# Side-chain replacements in a minibinder against a Streptomyces AfsR/SARP regulator

The target, an AfsR/SARP family transcriptional regulator: MSSDGRKLELVHCTQESLTLGHGVRVDASTLARTALDIVRGRGPFHADPLLLGVLDRGDLLPDWDDNWVVLEREWLRRLRLQALDILAERLARHNMPALALEAALASIRIEPLREYPHRAAVSAHLAEGNMIEALRHYEAFRQLLRTELGAEPSPWFTRKIPVKRRWRPRR

The starting 74-residue minibinder: MREYVRLTLKGTEKLPDSDKEELSKLIHLIATIKQDENTFIAPKRYKEEVEEKAKKLGAEVIETGSYTVYPVRR

Here is the predicted structure of the unmutated complex.
């Protein structure tokens, strides 16, 4: 498995291991480096599915018992959010809305109440022509915000999604 | 359990455009939702950082609300 040079010597790094994300652990140093490179604009990282796989790991080394990971958790969380926002925007600009949606959803799993990734998800659905999914996403987010914070999403959503669209839920 | 605060910016109208942009970039990253031009809700852990950035630029931040969110329901 790939990792930084601390605990996992290899970099046994098949790129496919990082791309497949689900069965692969990513250590905190690899995640931090990847996210910093994205935030600082270093390297050719746009549109690379491997970067998304690294950033989408919600469980930061669940079997790792090194306490330094706990101490860095909040810093790393914020860095991931920054990197995911930038990656989602790049993927959308490069006409890759399905991957932009995955980046947005990864960000939402980290902070469900944060509006910006929901904008990215709705935009991605619209770019794919999935008007029903865009509306469903917006309404789920709106309900969540009302329940948790007593707040409404910004007007951005109603400007992007036709609110007069006639959907027939009873049929 | 997650804690959120509502923060209101004061004194931003007189800032140079570059300073306004610097504040805006930070708020875009950390805000949960913006309620209007100068008011936003964000996780409480970011409050001190926003206050420090605003003070450095010559603006102020006032906490105008607080919220506790319990993600586990049933």
């Amino acid at each position: 498995m790939s990792s930084d040079g601390r605990k996992l010597e290899l970099v046994h790094c098949t790129q496919e291991s990082l791309t497949l994300g689900h069965g692969v652990r990513v250590d905190a140093s690899t995640l931090a480096r990847t996210a910093l490179d994205i935030v600082r604009g270093r390297g050719p990282f746009h549109a690379d599915p491997l970067l998304l796989g690294v950033l989408d790991r919600g469980d930061l080394l669940p079997d790792w018992d090194d306490n330094w990971v706990v101490l860095e958790r909040e810093w790393l969380r914020r860095l991931r959010l920054q990197a995911l926002d930038i990656l989602a925007e790049r993927l959308a600009r490069h006409n890759m809305p399905a991957l932009a949606l995955e980046a947005a959803l990864a960000s939402i799993r980290i902070e469900p109440l944060r509006e910006y990734p929901h904008r990215a998800a709705v935009s991605a659905h619209l770019a794919e022509g999935n008007m029903i999914e865009a509306l469903r996403h917006y309404e789920a987010f709106r309900q969540l915000l009302r329940t948790e914070l007593g707040a409404e999403p910004s007007p951005w959503f109603t400007r992007k999604i036709p609110v007069k669209r006639r959907w027939r839920p009873r049929r | 359990m997650r804690e959120y605060v509502r923060l209101t910016l004061k004194g931003t109208e007189k800032l140079p455009d570059s300073d306004k942009e610097e504040l805006s970039k930070l708020i875009h990253l950390i805000a949960t939702i913006k309620q209007d031009e100068n008011t936003f809700i964000a996780p409480k852990r970011y409050k001190e950082e926003v206050e420090e950035k605003a003070k450095k630029l010559g603006a102020e931040v006032i906490e105008t609300g607080s919220y506790t969110v319990y993600p586990v329901r049933r």

The target site consists of helices and their connecting loops. It offers a charged face (E74, R77, R78), a loop from E111 to R114 followed by E115 and Y116, and a largely nonpolar patch around L113, L145 and L149, bordered by E148. All structures and outcomes here come from computation, not from experiment.

Each design is compared with the parent sequence, the best one so far. Replacements always refer to the binder.

## L29H

L29, in the first helix, lies against target R78 and Q82 and makes a backbone hydrogen bond to R114. Histidine here is predicted to be neutral. It keeps only the Q82 contact, suggesting that the other two contribute little at this stage. The parent sequence stays as it is.

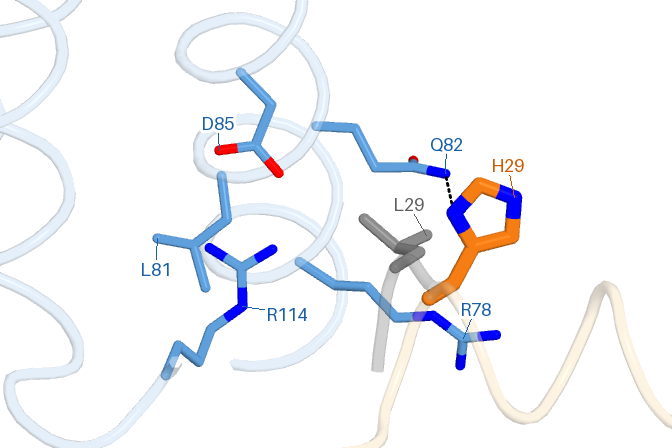
L29H near target R78, Q82 and R114, with the old side chain gray, the new one orange and target residues blue. These views use one predicted model apiece and draw its polar contacts as dashes; the discussion ignores those that don't recur across predictions.

## T32S/R45E

T32, on the second strand, contacts target L113 and R114 and pairs backbones with E115. R45, in the second helix, forms salt bridges with target E74 and E111 but sits near R77. The modelled interface improves, and this becomes the parent sequence. S32 retains L113 and the backbone pairing, while E45 gives up both bridges and approaches E74. Relief of repulsion from R77 may help, but the contacts offer no clear explanation, and neither replacement is tested alone.

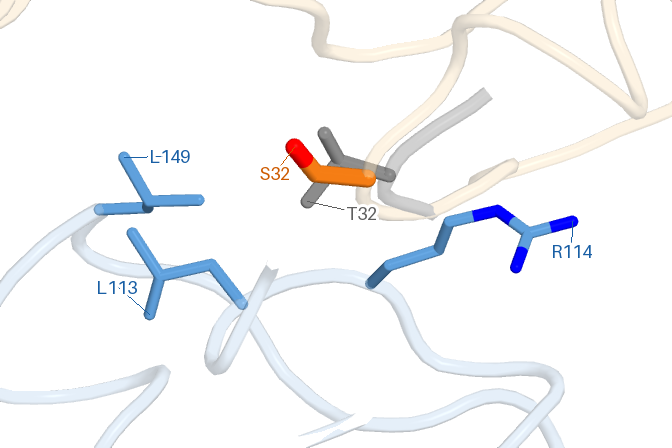
T32S beside target L113, R114 and L149.

## P71I

P71, in the C-terminal loop, has no steady contact with the target. Isoleucine brings a large predicted gain and is carried forward. I71 rests against target L144 and E148, so a branched hydrocarbon probably buries surface that proline left exposed. Elsewhere, binder Y4 gains a hydrogen bond to E111 and V72 reaches P112, while H28 loses a backbone hydrogen bond to R114.

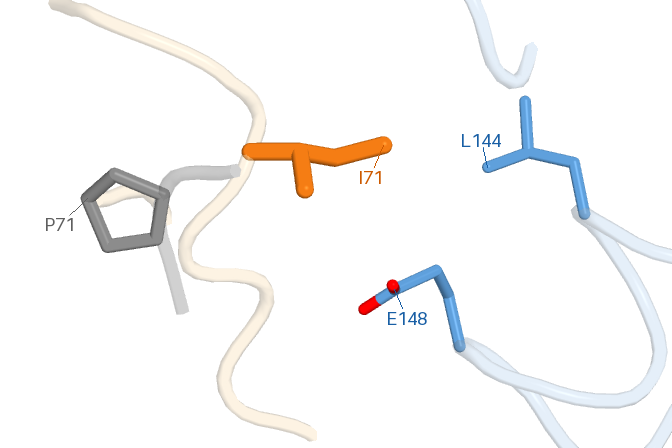
P71I with target L144 and E148.

## H28D/L29H

In the first helix, H28 leans on target Y116, and L29 now touches Q82. The double replacement is predicted to be strongly deleterious, with no reliable placement of the binder. Since L29H was neutral in the starting sequence, suspicion falls on the aspartate.

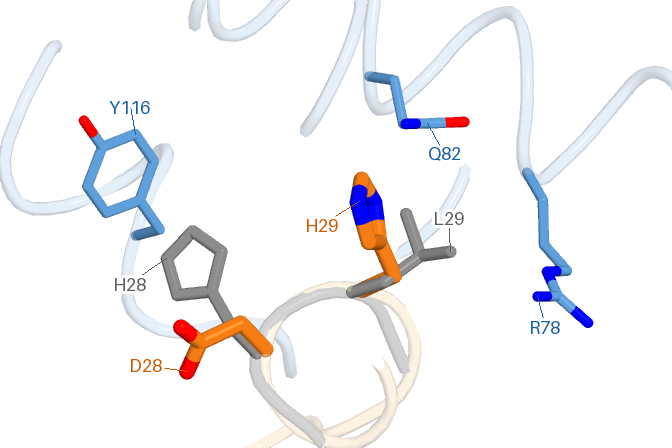
H28D/L29H laid onto the parent pose, near target R78, Q82 and Y116.

## H28D

Here only H28, the partner of target Y116, is replaced. The modelled interface deteriorates sharply and the pose is again uncertain, so aspartate alone suffices for the loss. A short carboxylate is probably a poor substitute for a ring against tyrosine.

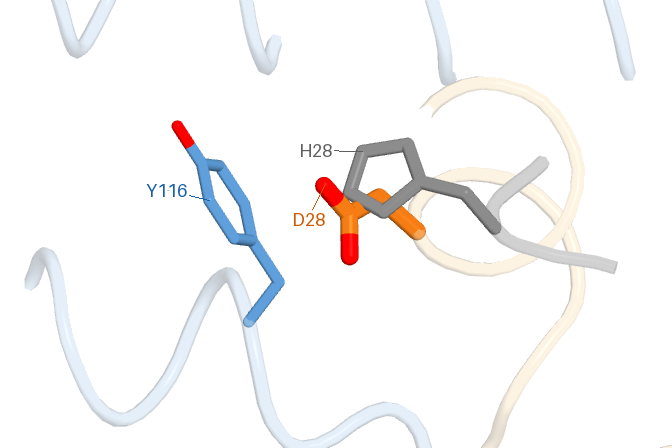
H28D next to target Y116.

## Y4V/H28L

Y4, on the first strand, covers target L113 and L149 and hydrogen-bonds to E111; H28 meets Y116. This design is a far poorer predicted binder, without a dependable pose. Both positions lose a flat ring with a polar group, which aliphatic side chains may not mimic, though their effects cannot be separated.

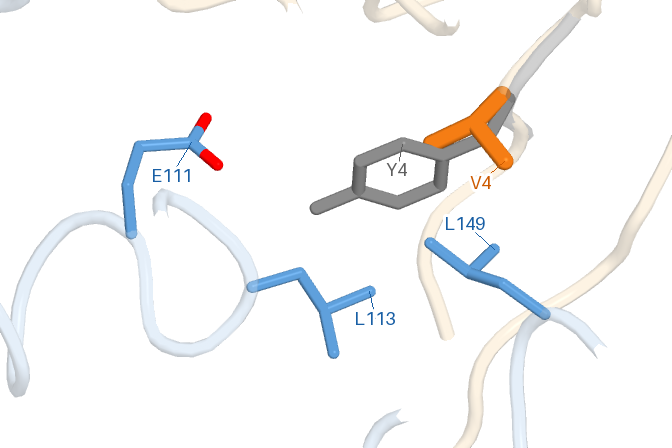
Y4V laid onto the parent pose, with target E111, L113 and L149.

## P16S/P43A

P16 is a loop residue with no lasting target contact, and P43, on the third strand, grazes target E111. The result is a large predicted loss, with no convincing docking. Such sparse contacts do not explain it; one or both prolines may help hold the binder's shape.

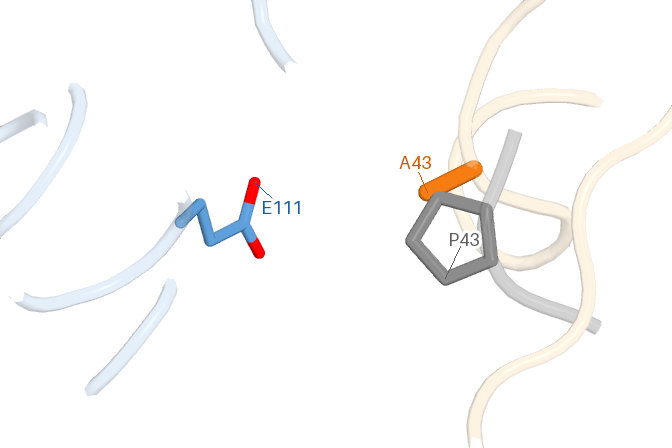
P43A near target E111.

## Q35N/P43I

Q35, on the second strand, only brushes target A151, as P43 does E111. The pair is predicted to weaken binding greatly, and the binder's position becomes uncertain. Losing P43 is shared with the previous design, which hints at a structural role without isolating it.

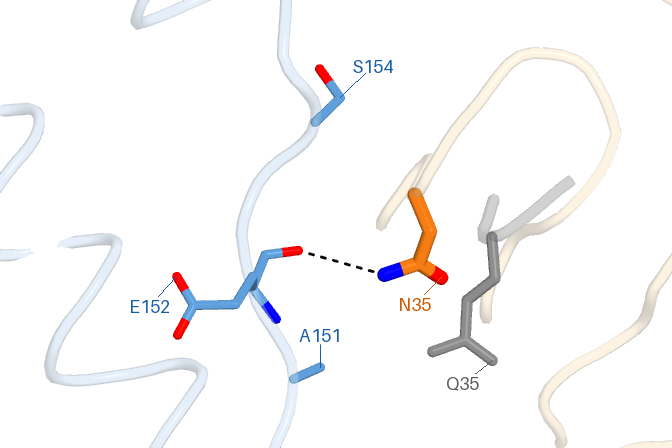
Q35N with target A151, E152 and S154.

## R2L/I33F

R2, near the N-terminus, bridges to target E74 and E111 while lying against the like-charged R77. I33, on the second strand, contacts P153. The modelled interface deteriorates badly, leaving no trustworthy pose. Leucine cannot form the salt bridges, and phenylalanine may crowd its surroundings; either could be responsible.

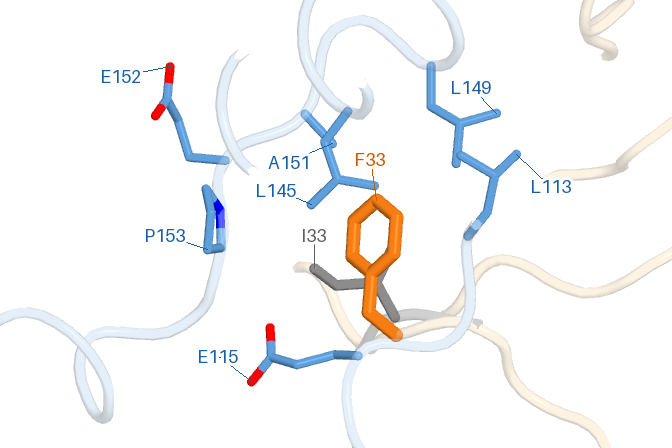
I33F laid onto the parent pose, among target L113, L145, L149 and P153.

## L26E/I33F

L26, in the first helix, has marginal contact with target R78, and I33 sits against P153. A large predicted loss follows, with the binding mode unresolved. The recurrence of I33F suggests a size limit there, although a charge at position 26 could independently disturb the binder's packing.

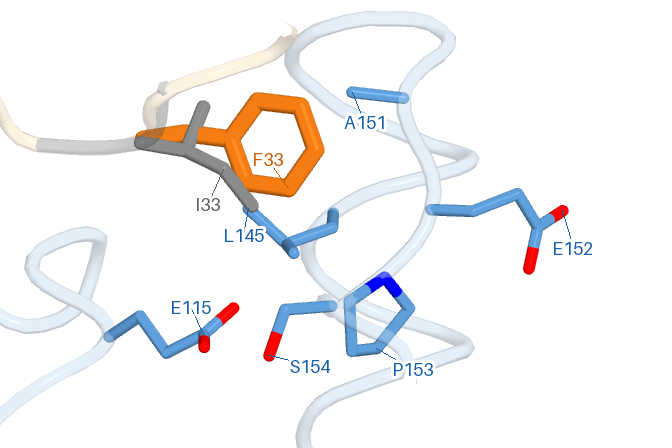
I33F laid onto the parent pose, near target E115, L145, A151 and P153.

## Y4H

This replacement changes only Y4, which spans target L113 and L149 and hydrogen-bonds to E111. It is predicted to be highly deleterious. H4 still reaches both leucines, but the E111 bond goes, as does the contact of binder V72 with P112. New contacts from binder H28 and L29 to R114, and from L29 to L81, do not compensate. The smaller, more polar ring probably covers the leucines less well.

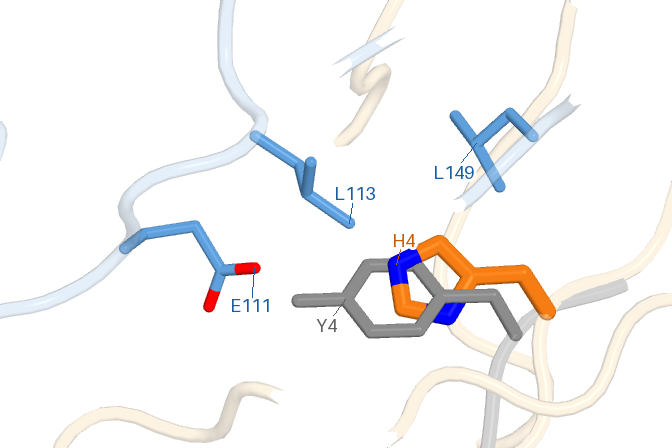
Y4H with target E111, L113 and L149.

## Q35F/I71F

Q35 skims target A151, while I71 lies against L144 and E148. With both changed to phenylalanine, the design is a much poorer predicted binder. F35 settles against A151, and F71 shifts to P112 and L113. Binder L29 regains its backbone bond to R114, but the Y4–E111 and V72–P112 interactions disappear. Added bulk may displace the C-terminal loop, though neither ring is tested separately.

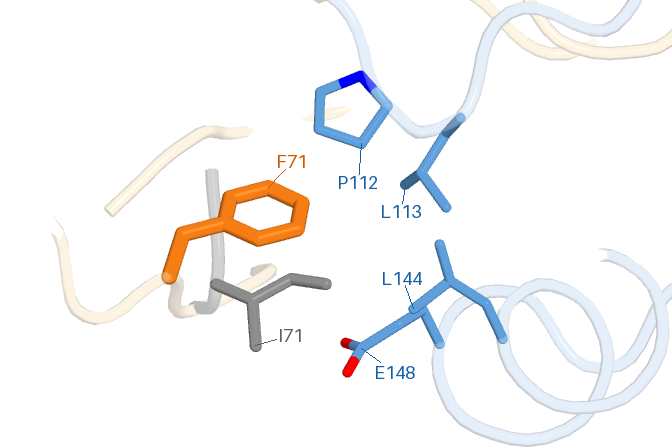
I71F among target P112, L113, L144 and E148.

## L26I/I41L

L26 is just within reach of target R78, and I41, on the third strand, contacts L149. These isomer swaps are predicted to weaken binding severely, and no reliable complex emerges. Shape may be the reason, since beta-branched isoleucine generally suits strands and leucine suits helices.

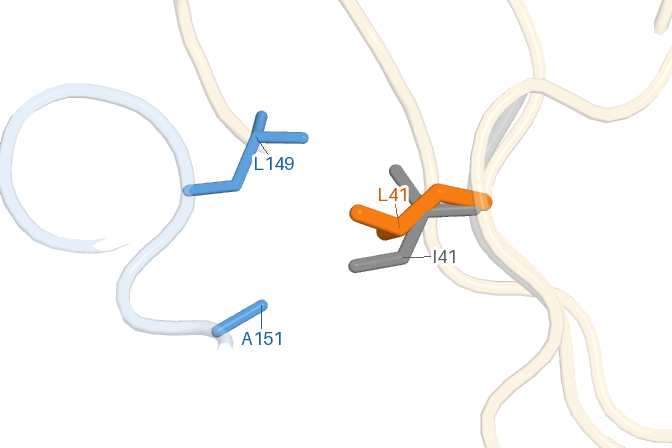
I41L laid onto the parent pose, beside target L149 and A151.

## Y4R

Y4, the partner of target E111, L113 and L149, now becomes arginine. The predicted loss is large and the pose uncertain. Arginine could in principle pair with E111, but a flexible, charged chain seems a poor cover for the two leucines.

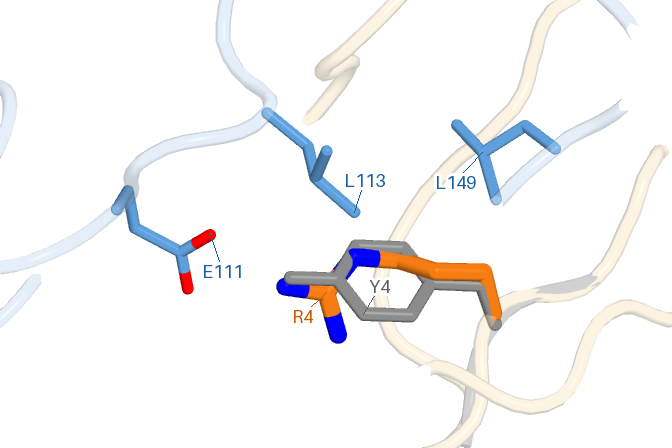
Y4R laid onto the parent pose, with target E111, L113 and L149.

## V69T/Y70S

In the C-terminal loop, V69 contacts target L113 and E148, while Y70 scarcely meets E148. The pair is predicted to be beneficial and enters the parent sequence. T69 keeps the E148 contact, and S70 hydrogen-bonds to E148 through both backbone and side chain. Binder I71 trades L144 for P112 and L113, H28 recovers its backbone bond to R114, and E45 no longer crowds E74. The bonds to E148 plausibly anchor the loop, though credit belongs to the pair. Y4 loses its bond to E111, so that bond appears dispensable.

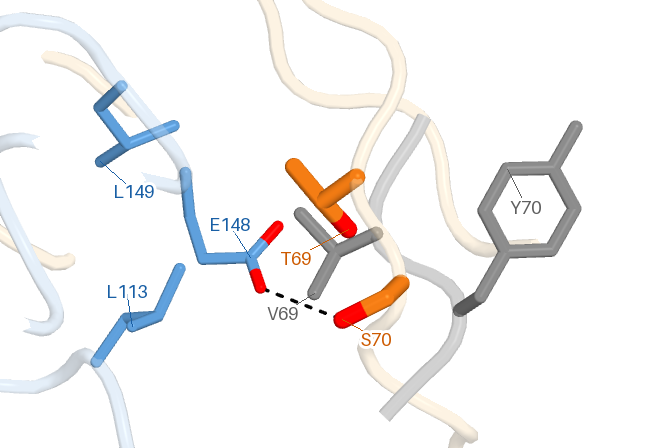
V69T/Y70S with target L113, E148 and L149.

## Y4K/P43R

Y4 still covers target L113 and L149, and P43 lightly touches E111. The modelled interface deteriorates markedly. Yet K4 keeps both leucine contacts and bridges to E111, R43 bridges to E74, and binder T69 reaches L113. However, R43 also presses against target R77, and binder R74 loses its backbone bond to that residue. The new bridges apparently cannot repay the repulsion or the loss of the tyrosine and proline.

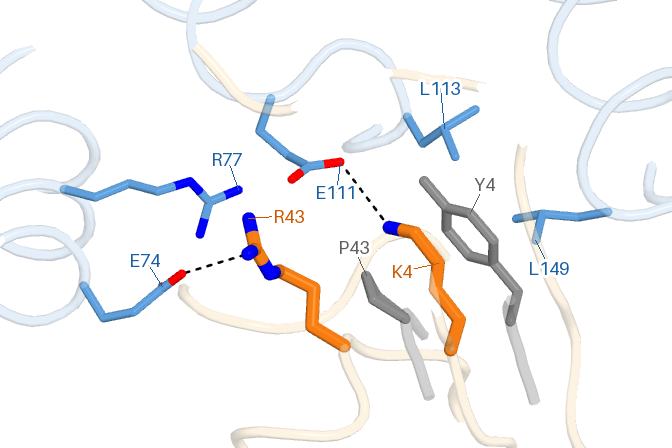
Y4K/P43R near target E74, R77, E111, L113 and L149.

## I41F/Y67L

I41 and Y67, on the third and fourth strands, both rest on target L149. Replacing them gives a large predicted loss. F41 and L67 each still touch L149, so the contacts do not account for it; a poorer fit around that leucine or within the binder is possible.

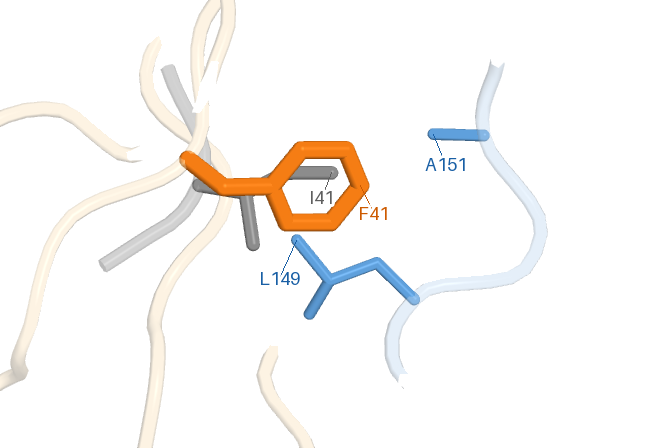
I41F beside target L149 and A151.

## The final design and what the target favors

The best design carries T32S/R45E/V69T/Y70S/P71I. It has a confidently modelled interface and is a far better predicted binder than the start.

Final sequence: MREYVRLTLKGTEKLPDSDKEELSKLIHLIASIKQDENTFIAPKEYKEEVEEKAKKLGAEVIETGSYTTSIVRR

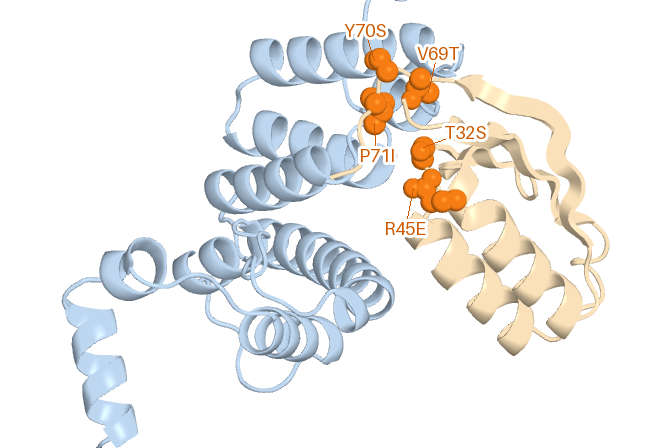
The final complex, with the target pale blue, the binder pale orange and the changed side chains as orange spheres.

The predictions favor closely fitted nonpolar cover for the target's leucines: binder Y4 over L113 and L149, I41 and Y67 on L149, and I33 on L145. Tyrosine is preferred to everything tried at position 4. Histidine suits position 28, where it lies against target Y116 and hydrogen-bonds to D85 and the R114 backbone contact is made, while position 29 is more tolerant on its own. Binder S32 maintains the backbone pairing with E115.

In the C-terminal loop, the models favor a branched hydrophobe at 71, against target P112, L113 and E148, and small hydroxyl side chains at 69 and 70, beside E148. On the charged face, binder R2 pairs with E111, E49 with R78 and R73 with E74, while Y46 hydrogen-bonds to E74 and R77.

The predictions argue against aspartate at 28 and against trading the ring at 4 for a charge. From paired replacements only, they also caution against removing P43, changing L26, or putting phenylalanine at 33, 35, 41 or 71. In these models, extra salt bridges do not guarantee a gain, and the fit of each side chain appears to matter more.